# Side-chain replacements in an antibody Fv against archaeal peptidyl-tRNA hydrolase

Target, archaeal peptidyl-tRNA hydrolase: MKQAIVARTDIGMGQGKLAAQVAHASLSAYEKADSQLRRQWKDGGQKKVVLKGESERQLHELAEIADSDGIPNALVRDAGHTQLEPGTVTALAVGPAADDRVDRVTGDLSLF

Starting Fv, numbered sequentially along each chain: VH: QVQLVQSGAEVKKPGASVKVSCKAFGYTDTNYLMHWVRQAPGQGLEWVGWINPEDGETNYAQKFQGRVTMTRDTSISTAYMELSRLRSDDTAVYYCARDTDGTLAFAIWGQGTMVTVSS VL: DIQMTQSPSSVSASVGDRVTIACRASESIYNSLNWYQQRPGKAPQLLIYAASKLHSGVPSRFSGSGSGTDFTLTINSLQPEDFATYYCQQHYDTPWTFGGGTKLEIK

All structures and effects on binding are computational judgements of a predicted interface, not measurements.

## Heavy-chain D101->Q/G102->E

D101->Q/G102->E is predicted to render the Fv less potent at binding the target. Both original residues lightly brush target Q83, L84 and E85. Q101 instead lies against target M13 and K17 and hydrogen-bonds to G14 and K17, while E102 only grazes K17. These added contacts do not explain the loss. The starting design remains the parent, the best design so far and the basis for the next mutant.

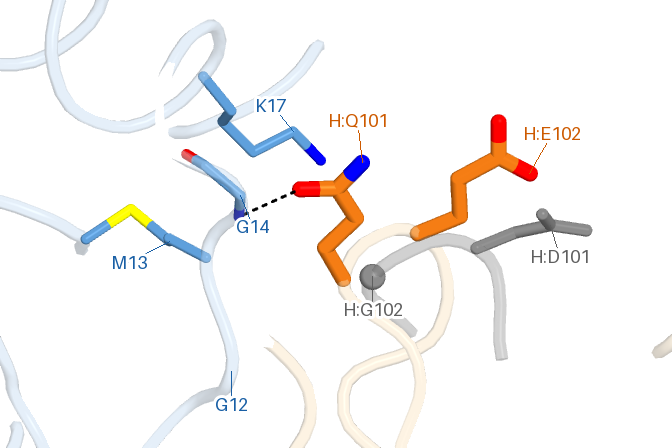
Heavy-chain D101->Q/G102->E near target M13, G14 and K17, with the parent overlaid on the new pose (old side chains gray, new orange, target blue). Dashes in these pictures mark polar contacts in a single prediction; the text goes by what most predictions agree on, which may be fewer bonds.

## Heavy-chain L33->F/T103->I

Next to the parent, the L33->F/T103->I mutant is predicted to bind far worse. L33 rests against target D10 and I11, whereas T103 has no stable contact. The mutant cannot be placed reliably. Phenylalanine may be too bulky here, but neither replacement is tested alone.

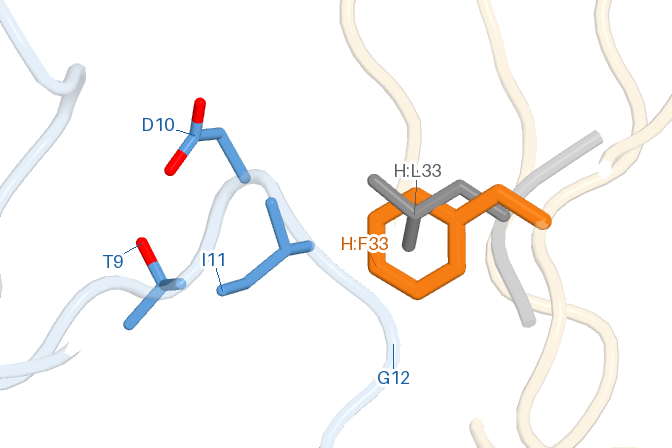
Heavy-chain L33->F beside target T9 through G12.

## Heavy-chain L104->S/light-chain Y49->R

The L104->S/Y49->R mutant's predicted affinity is roughly maintained. Heavy-chain S104 keeps little of the leucine's packing against target I11 and T88, and light-chain R49 loses the tyrosine's contact with target E85. New hydrogen bonds from heavy-chain D99 and G102 to target G12, and from D101 to target K17, may compensate. The parent is kept.

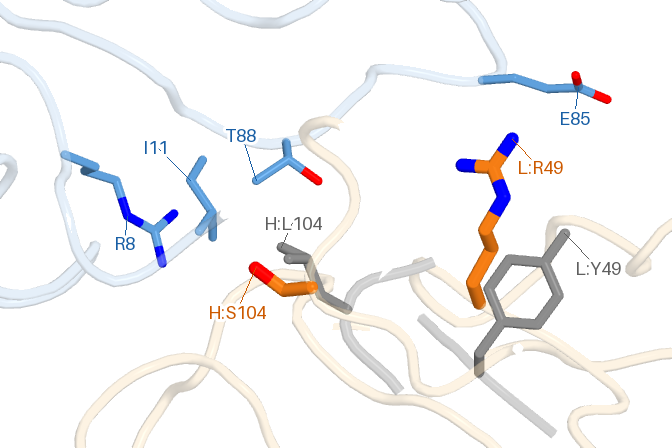
Heavy-chain L104->S/light-chain Y49->R with target R8, I11, E85 and T88.

## Light-chain Y92->D

Modelled engagement of the target by the Y92->D mutant wanes sharply. Y92 lies along target helix residues E56, R57 and H60, with a backbone hydrogen bond to R57. With aspartate, no dependable binding mode emerges, probably because the ring's packing surface is gone. Repulsion from target E56 may add to the cost.

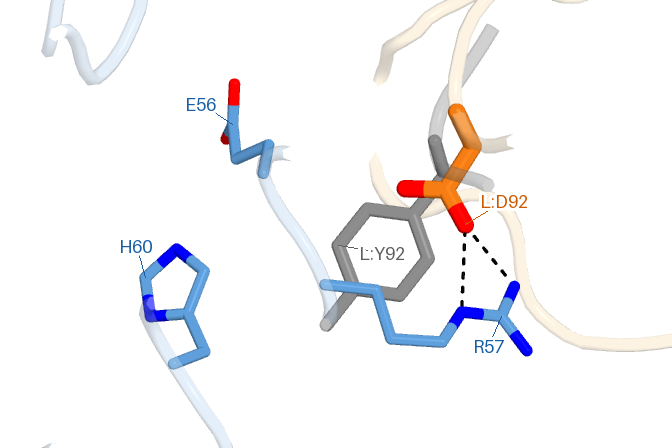
Light-chain Y92->D facing target E56, R57 and H60.

## Heavy-chain W50->H/light-chain Y92->S

W50->H/Y92->S makes the Fv a much less potent binder in the prediction. Heavy-chain W50 covers target T9 and D10, but the smaller histidine reaches only D10. Light-chain S92 hydrogen-bonds to target E56 and R57 yet loses the tyrosine's packing, although light-chain Y30 now meets E56. Polar bonds appear not to offset the combined loss of aromatic surface.

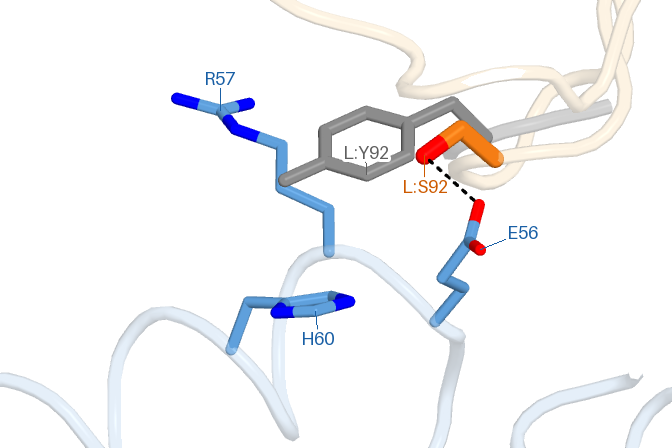
Light-chain Y92->S with target E56, R57 and H60.

## Heavy-chain W50->K/light-chain Y92->K

Compared with the parent, the W50->K/Y92->K mutant is expected to bind far worse. Its orientation on the target is unresolved. Flexible, charged lysines are presumably poor substitutes for the flat rings that cover the target's T9–D10 loop and its helix.

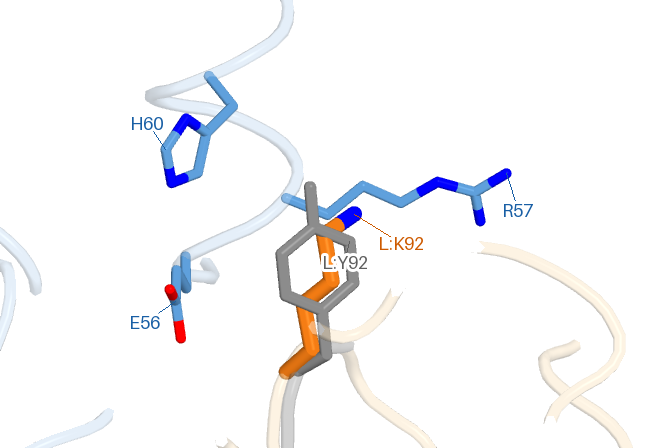
Light-chain Y92->K, overlaid on the parent's pose, with target E56, R57 and H60.

## Heavy-chain L104->R

The L104->R mutant's computed affinity decreases steeply. L104 sits against target I11 and T88, and the arginine mutant yields no trustworthy complex. Since serine is tolerated in an earlier pair, the likely problem is added length and charge rather than the missing leucine.

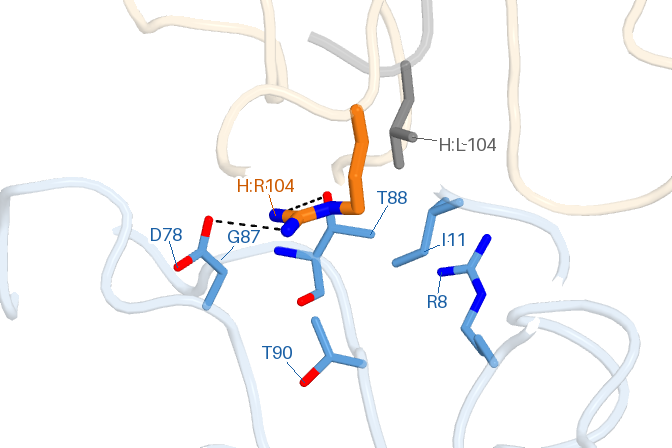
Heavy-chain L104->R among target R8, I11, D78 and T88.

## Heavy-chain D29->H/T103->N

Predicted engagement by the D29->H/T103->N mutant weakens. H29 gives up a marginal contact with target Q83, while N103 begins to skim target D78 and T88. Heavy-chain N31 leaves target G14, but contacts form elsewhere with target D10, G12 and K17. This mixed exchange offers no clear cause.

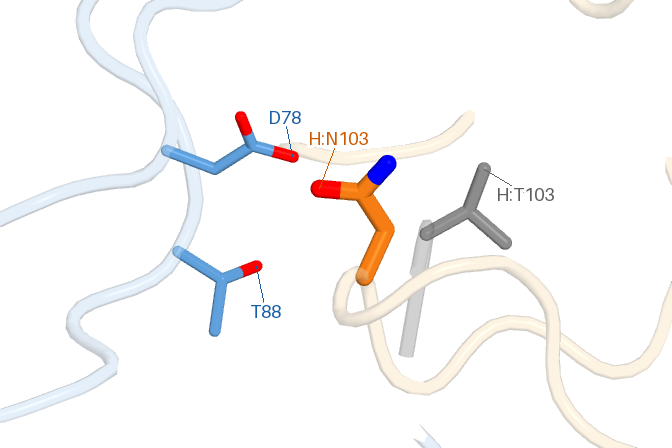
Heavy-chain T103->N near target D78 and T88, with the parent overlaid on the new pose.

## Light-chain Y30->R/W96->R

Y30->R/W96->R is predicted to render the Fv more potent at binding. R30 retains the tyrosine's packing against target H60 and adds a hydrogen bond to it, despite the like charge of target R77 nearby. Position 96 only brushes target D10 before and after, and light-chain T94 gains a hydrogen bond to the target E54 backbone. The new bonds may explain the gain, though neither replacement is isolated. This mutant becomes the parent.

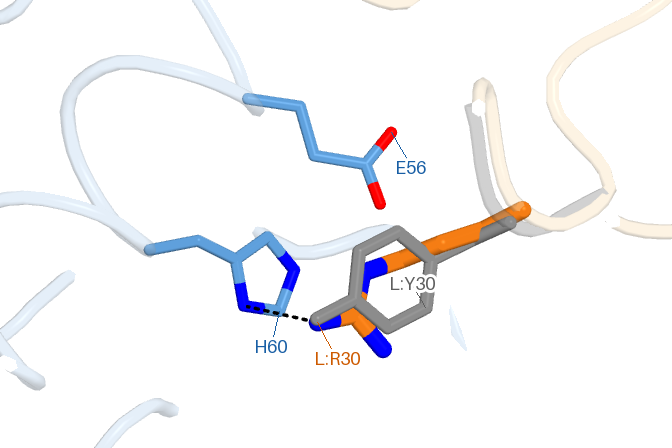
Light-chain Y30->R beside target E56 and H60.

## Light-chain Y92->Q/D93->E

Next to the new parent, the Y92->Q/D93->E mutant binds far worse in the model. In the parent, Y92 covers the target helix, while D93 hydrogen-bonds to target S55 and forms a salt bridge with R57. The mutant has no reliable placement. Glutamate preserves the charge, so the lost ring or the acid's extra length is a likelier cause.

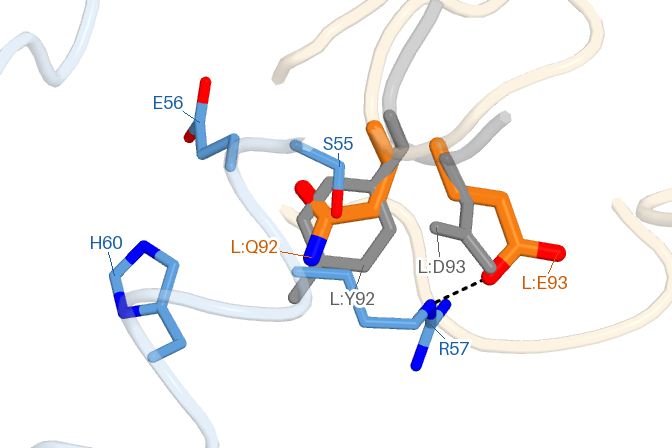
Light-chain Y92->Q/D93->E with target S55, E56, R57 and H60.

## Light-chain E27->Y/Y92->R

The E27->Y/Y92->R mutant's predicted affinity decreases greatly. The replacements remove both the acid through which E27 pairs with target R57 and the ring at position 92. The new contacts are uncertain, but an arginine near target R57 could also be repelled.

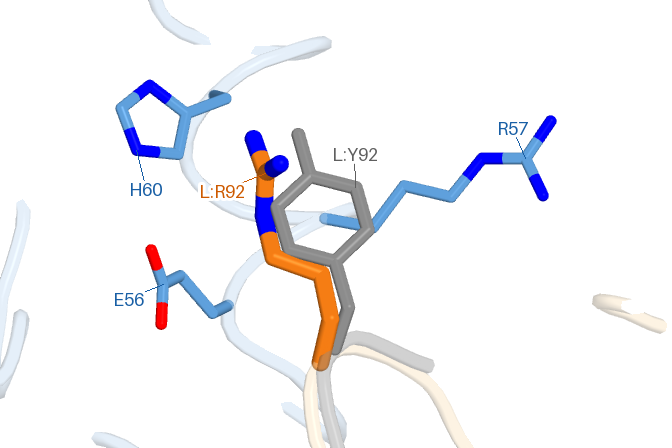
Light-chain Y92->R near target E56, R57 and H60.

## Heavy-chain G102->A/light-chain S32->Y

Computed engagement by the G102->A/S32->Y mutant wanes markedly. In the parent, the heavy-chain G102 backbone hydrogen-bonds to target T88, and light-chain S32 to target E56. No well-defined complex results. Tyrosine may crowd a site suited to serine, although an effect of alanine cannot be excluded.

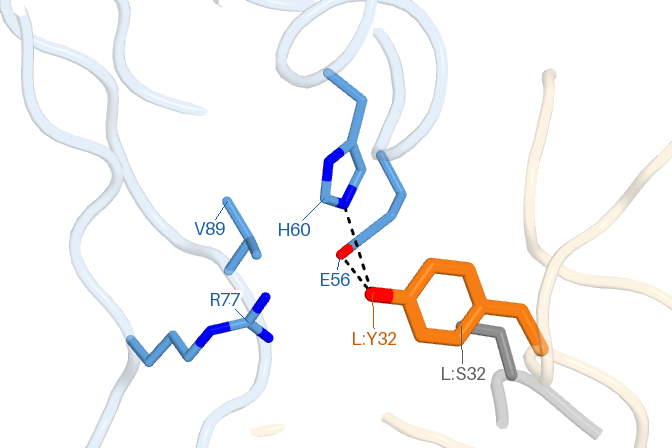
Light-chain S32->Y among target E56, H60, R77 and V89.

## Heavy-chain G102->M

G102->M is expected to make the Fv a more potent binder. Methionine keeps the backbone hydrogen bond to target T88 and adds packing against target I11, M13 and D78. Its flexible, nonpolar side chain probably fills space that glycine leaves empty, outweighing a lost hydrogen bond between heavy-chain E54 and target Q15. The replacement is carried forward.

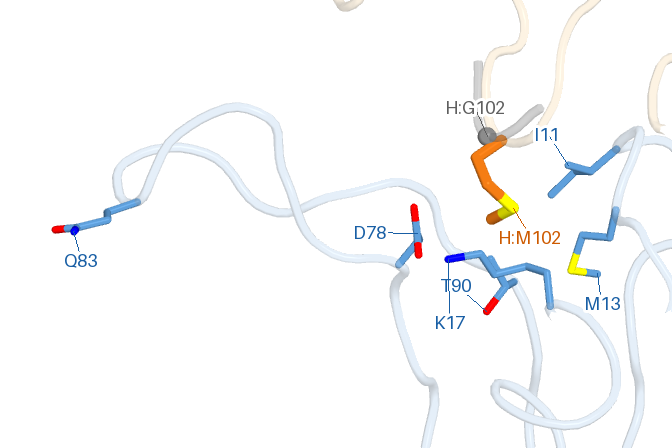
Heavy-chain G102->M among target I11, M13, K17 and D78.

## Heavy-chain N31->T/light-chain T94->S

Relative to the parent, the N31->T/T94->S mutant is predicted to bind about equally well. Heavy-chain T31 keeps the contact with target G14 and extends to G12. Light-chain S94 loses the hydrogen bond to target E54 and merely grazes S55. These small changes may cancel, and the parent is retained.

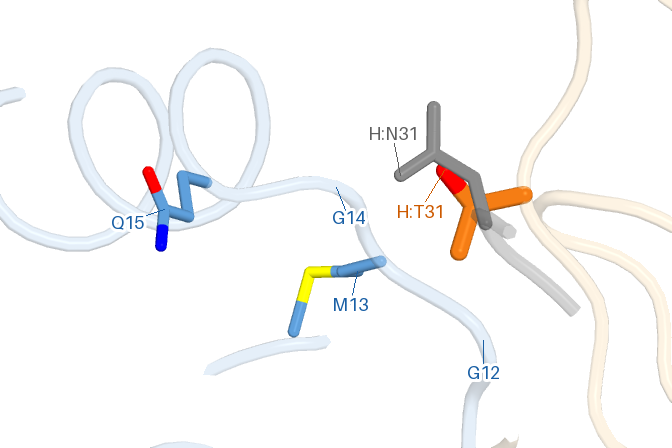
Heavy-chain N31->T beside target G12 through Q15.

## Light-chain S32->I/D93->L

The S32->I/D93->L mutant's modelled affinity drops sharply. I32 cannot make the serine's hydrogen bond to target E56. L93 still leans on target R57 but forfeits the salt bridge and the hydrogen bond to target S55. Light-chain R30 also releases target H60, and Y92 loses its backbone bond to target E56. Nonpolar side chains seem ill suited to these polar partners, and added heavy-chain contacts do not compensate.

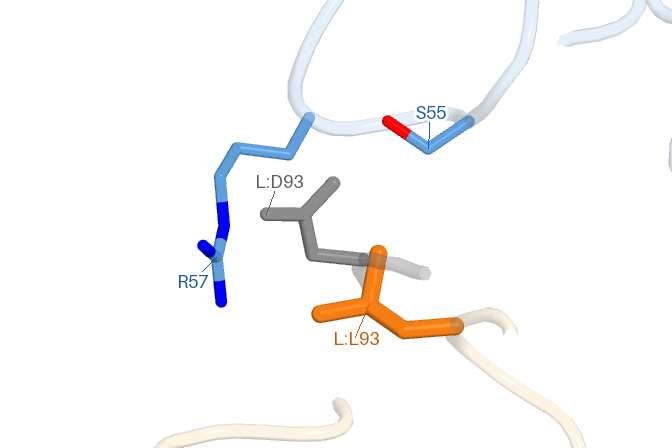
Light-chain D93->L with target S55 and R57.

## Heavy-chain E57->D/D99->R

Predicted engagement by the E57->D/D99->R mutant intensifies. D57 preserves the salt bridge with target K52. Whereas D99 only skims the like-charged target D10, R99 hydrogen-bonds to the backbones of target I11, G12 and Q83. The pose shifts, bringing heavy-chain M102 against target G80, H81 and T82, while heavy-chain N31 loses contact with target G14. Arginine bridging the target loops is a plausible cause, but its effect is not separated from that of D57. Both replacements enter the parent.

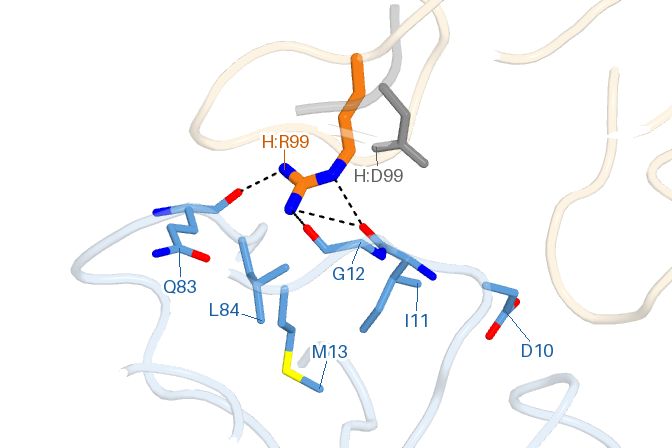
Heavy-chain D99->R with target D10, I11, G12 and Q83.

## Heavy-chain M102->D/L104->I

M102->D/L104->I is predicted to render the Fv less potent at binding. M102 lies along target G80 through Q83 and bonds to the Q83 backbone, whereas D102 scarcely reaches target E85. I104 keeps contact with target I11 but loses the leucine's contacts with E85 and T88. Reduced packing at either position could account for the decline.

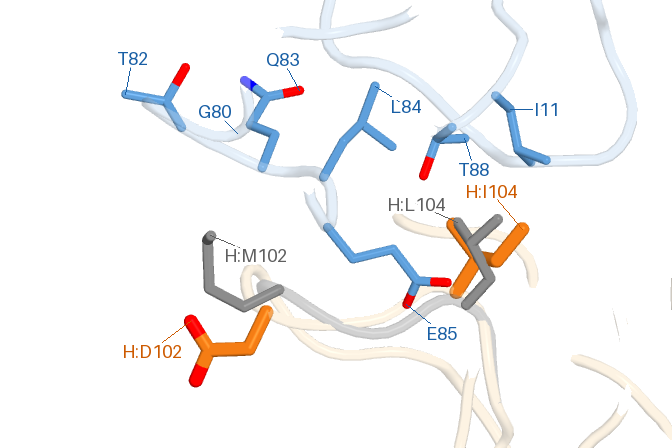
Heavy-chain M102->D/L104->I with target I11, G80, Q83, E85 and T88.

## The final design and what the predictions favor

The best design carries heavy-chain E57->D/D99->R/G102->M and light-chain Y30->R/W96->R. It has a confidently modelled interface and is predicted to bind far better than the starting Fv.

Final Fv: VH: QVQLVQSGAEVKKPGASVKVSCKAFGYTDTNYLMHWVRQAPGQGLEWVGWINPEDGDTNYAQKFQGRVTMTRDTSISTAYMELSRLRSDDTAVYYCARRTDMTLAFAIWGQGTMVTVSS VL: DIQMTQSPSSVSASVGDRVTIACRASESIRNSLNWYQQRPGKAPQLLIYAASKLHSGVPSRFSGSGSGTDFTLTINSLQPEDFATYYCQQHYDTPRTFGGGTKLEIK

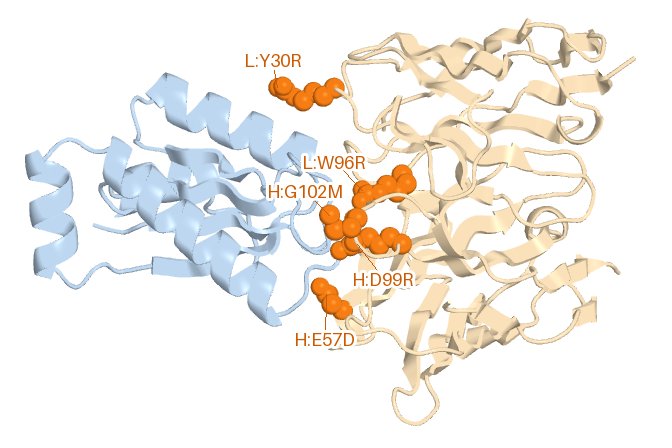
The final complex, with the target pale blue, the Fv pale orange and side chains that differ from the start as orange spheres.

At the target helix, the predictions favor an aromatic ring surrounded by polar partners. Every mutant lacking light-chain Y92 fares far worse, although only aspartate is tested alone. Around it, the favored light chain has acids at 27 and 93 for target R57, a small hydroxyl at 32 for target E56, and arginine at 30 for target H60. Light-chain R96 forms a salt bridge with target D10 in the final pose.

At the target loops, the predictions favor heavy-chain L33, W50 and L104 as hydrophobic cover for target T9 through G12 and T88, with a flexible nonpolar side chain at heavy-chain 102. Heavy-chain R99 donates hydrogen bonds to the target backbone, and an acid at heavy-chain 57 pairs with target K52.

The predictions disfavor arginine at heavy-chain 104. On the less direct evidence of paired replacements, they also disfavor acids at heavy-chain 102, loss of heavy-chain W50, bulky residues at light-chain 32 and a nonpolar residue at light-chain 93.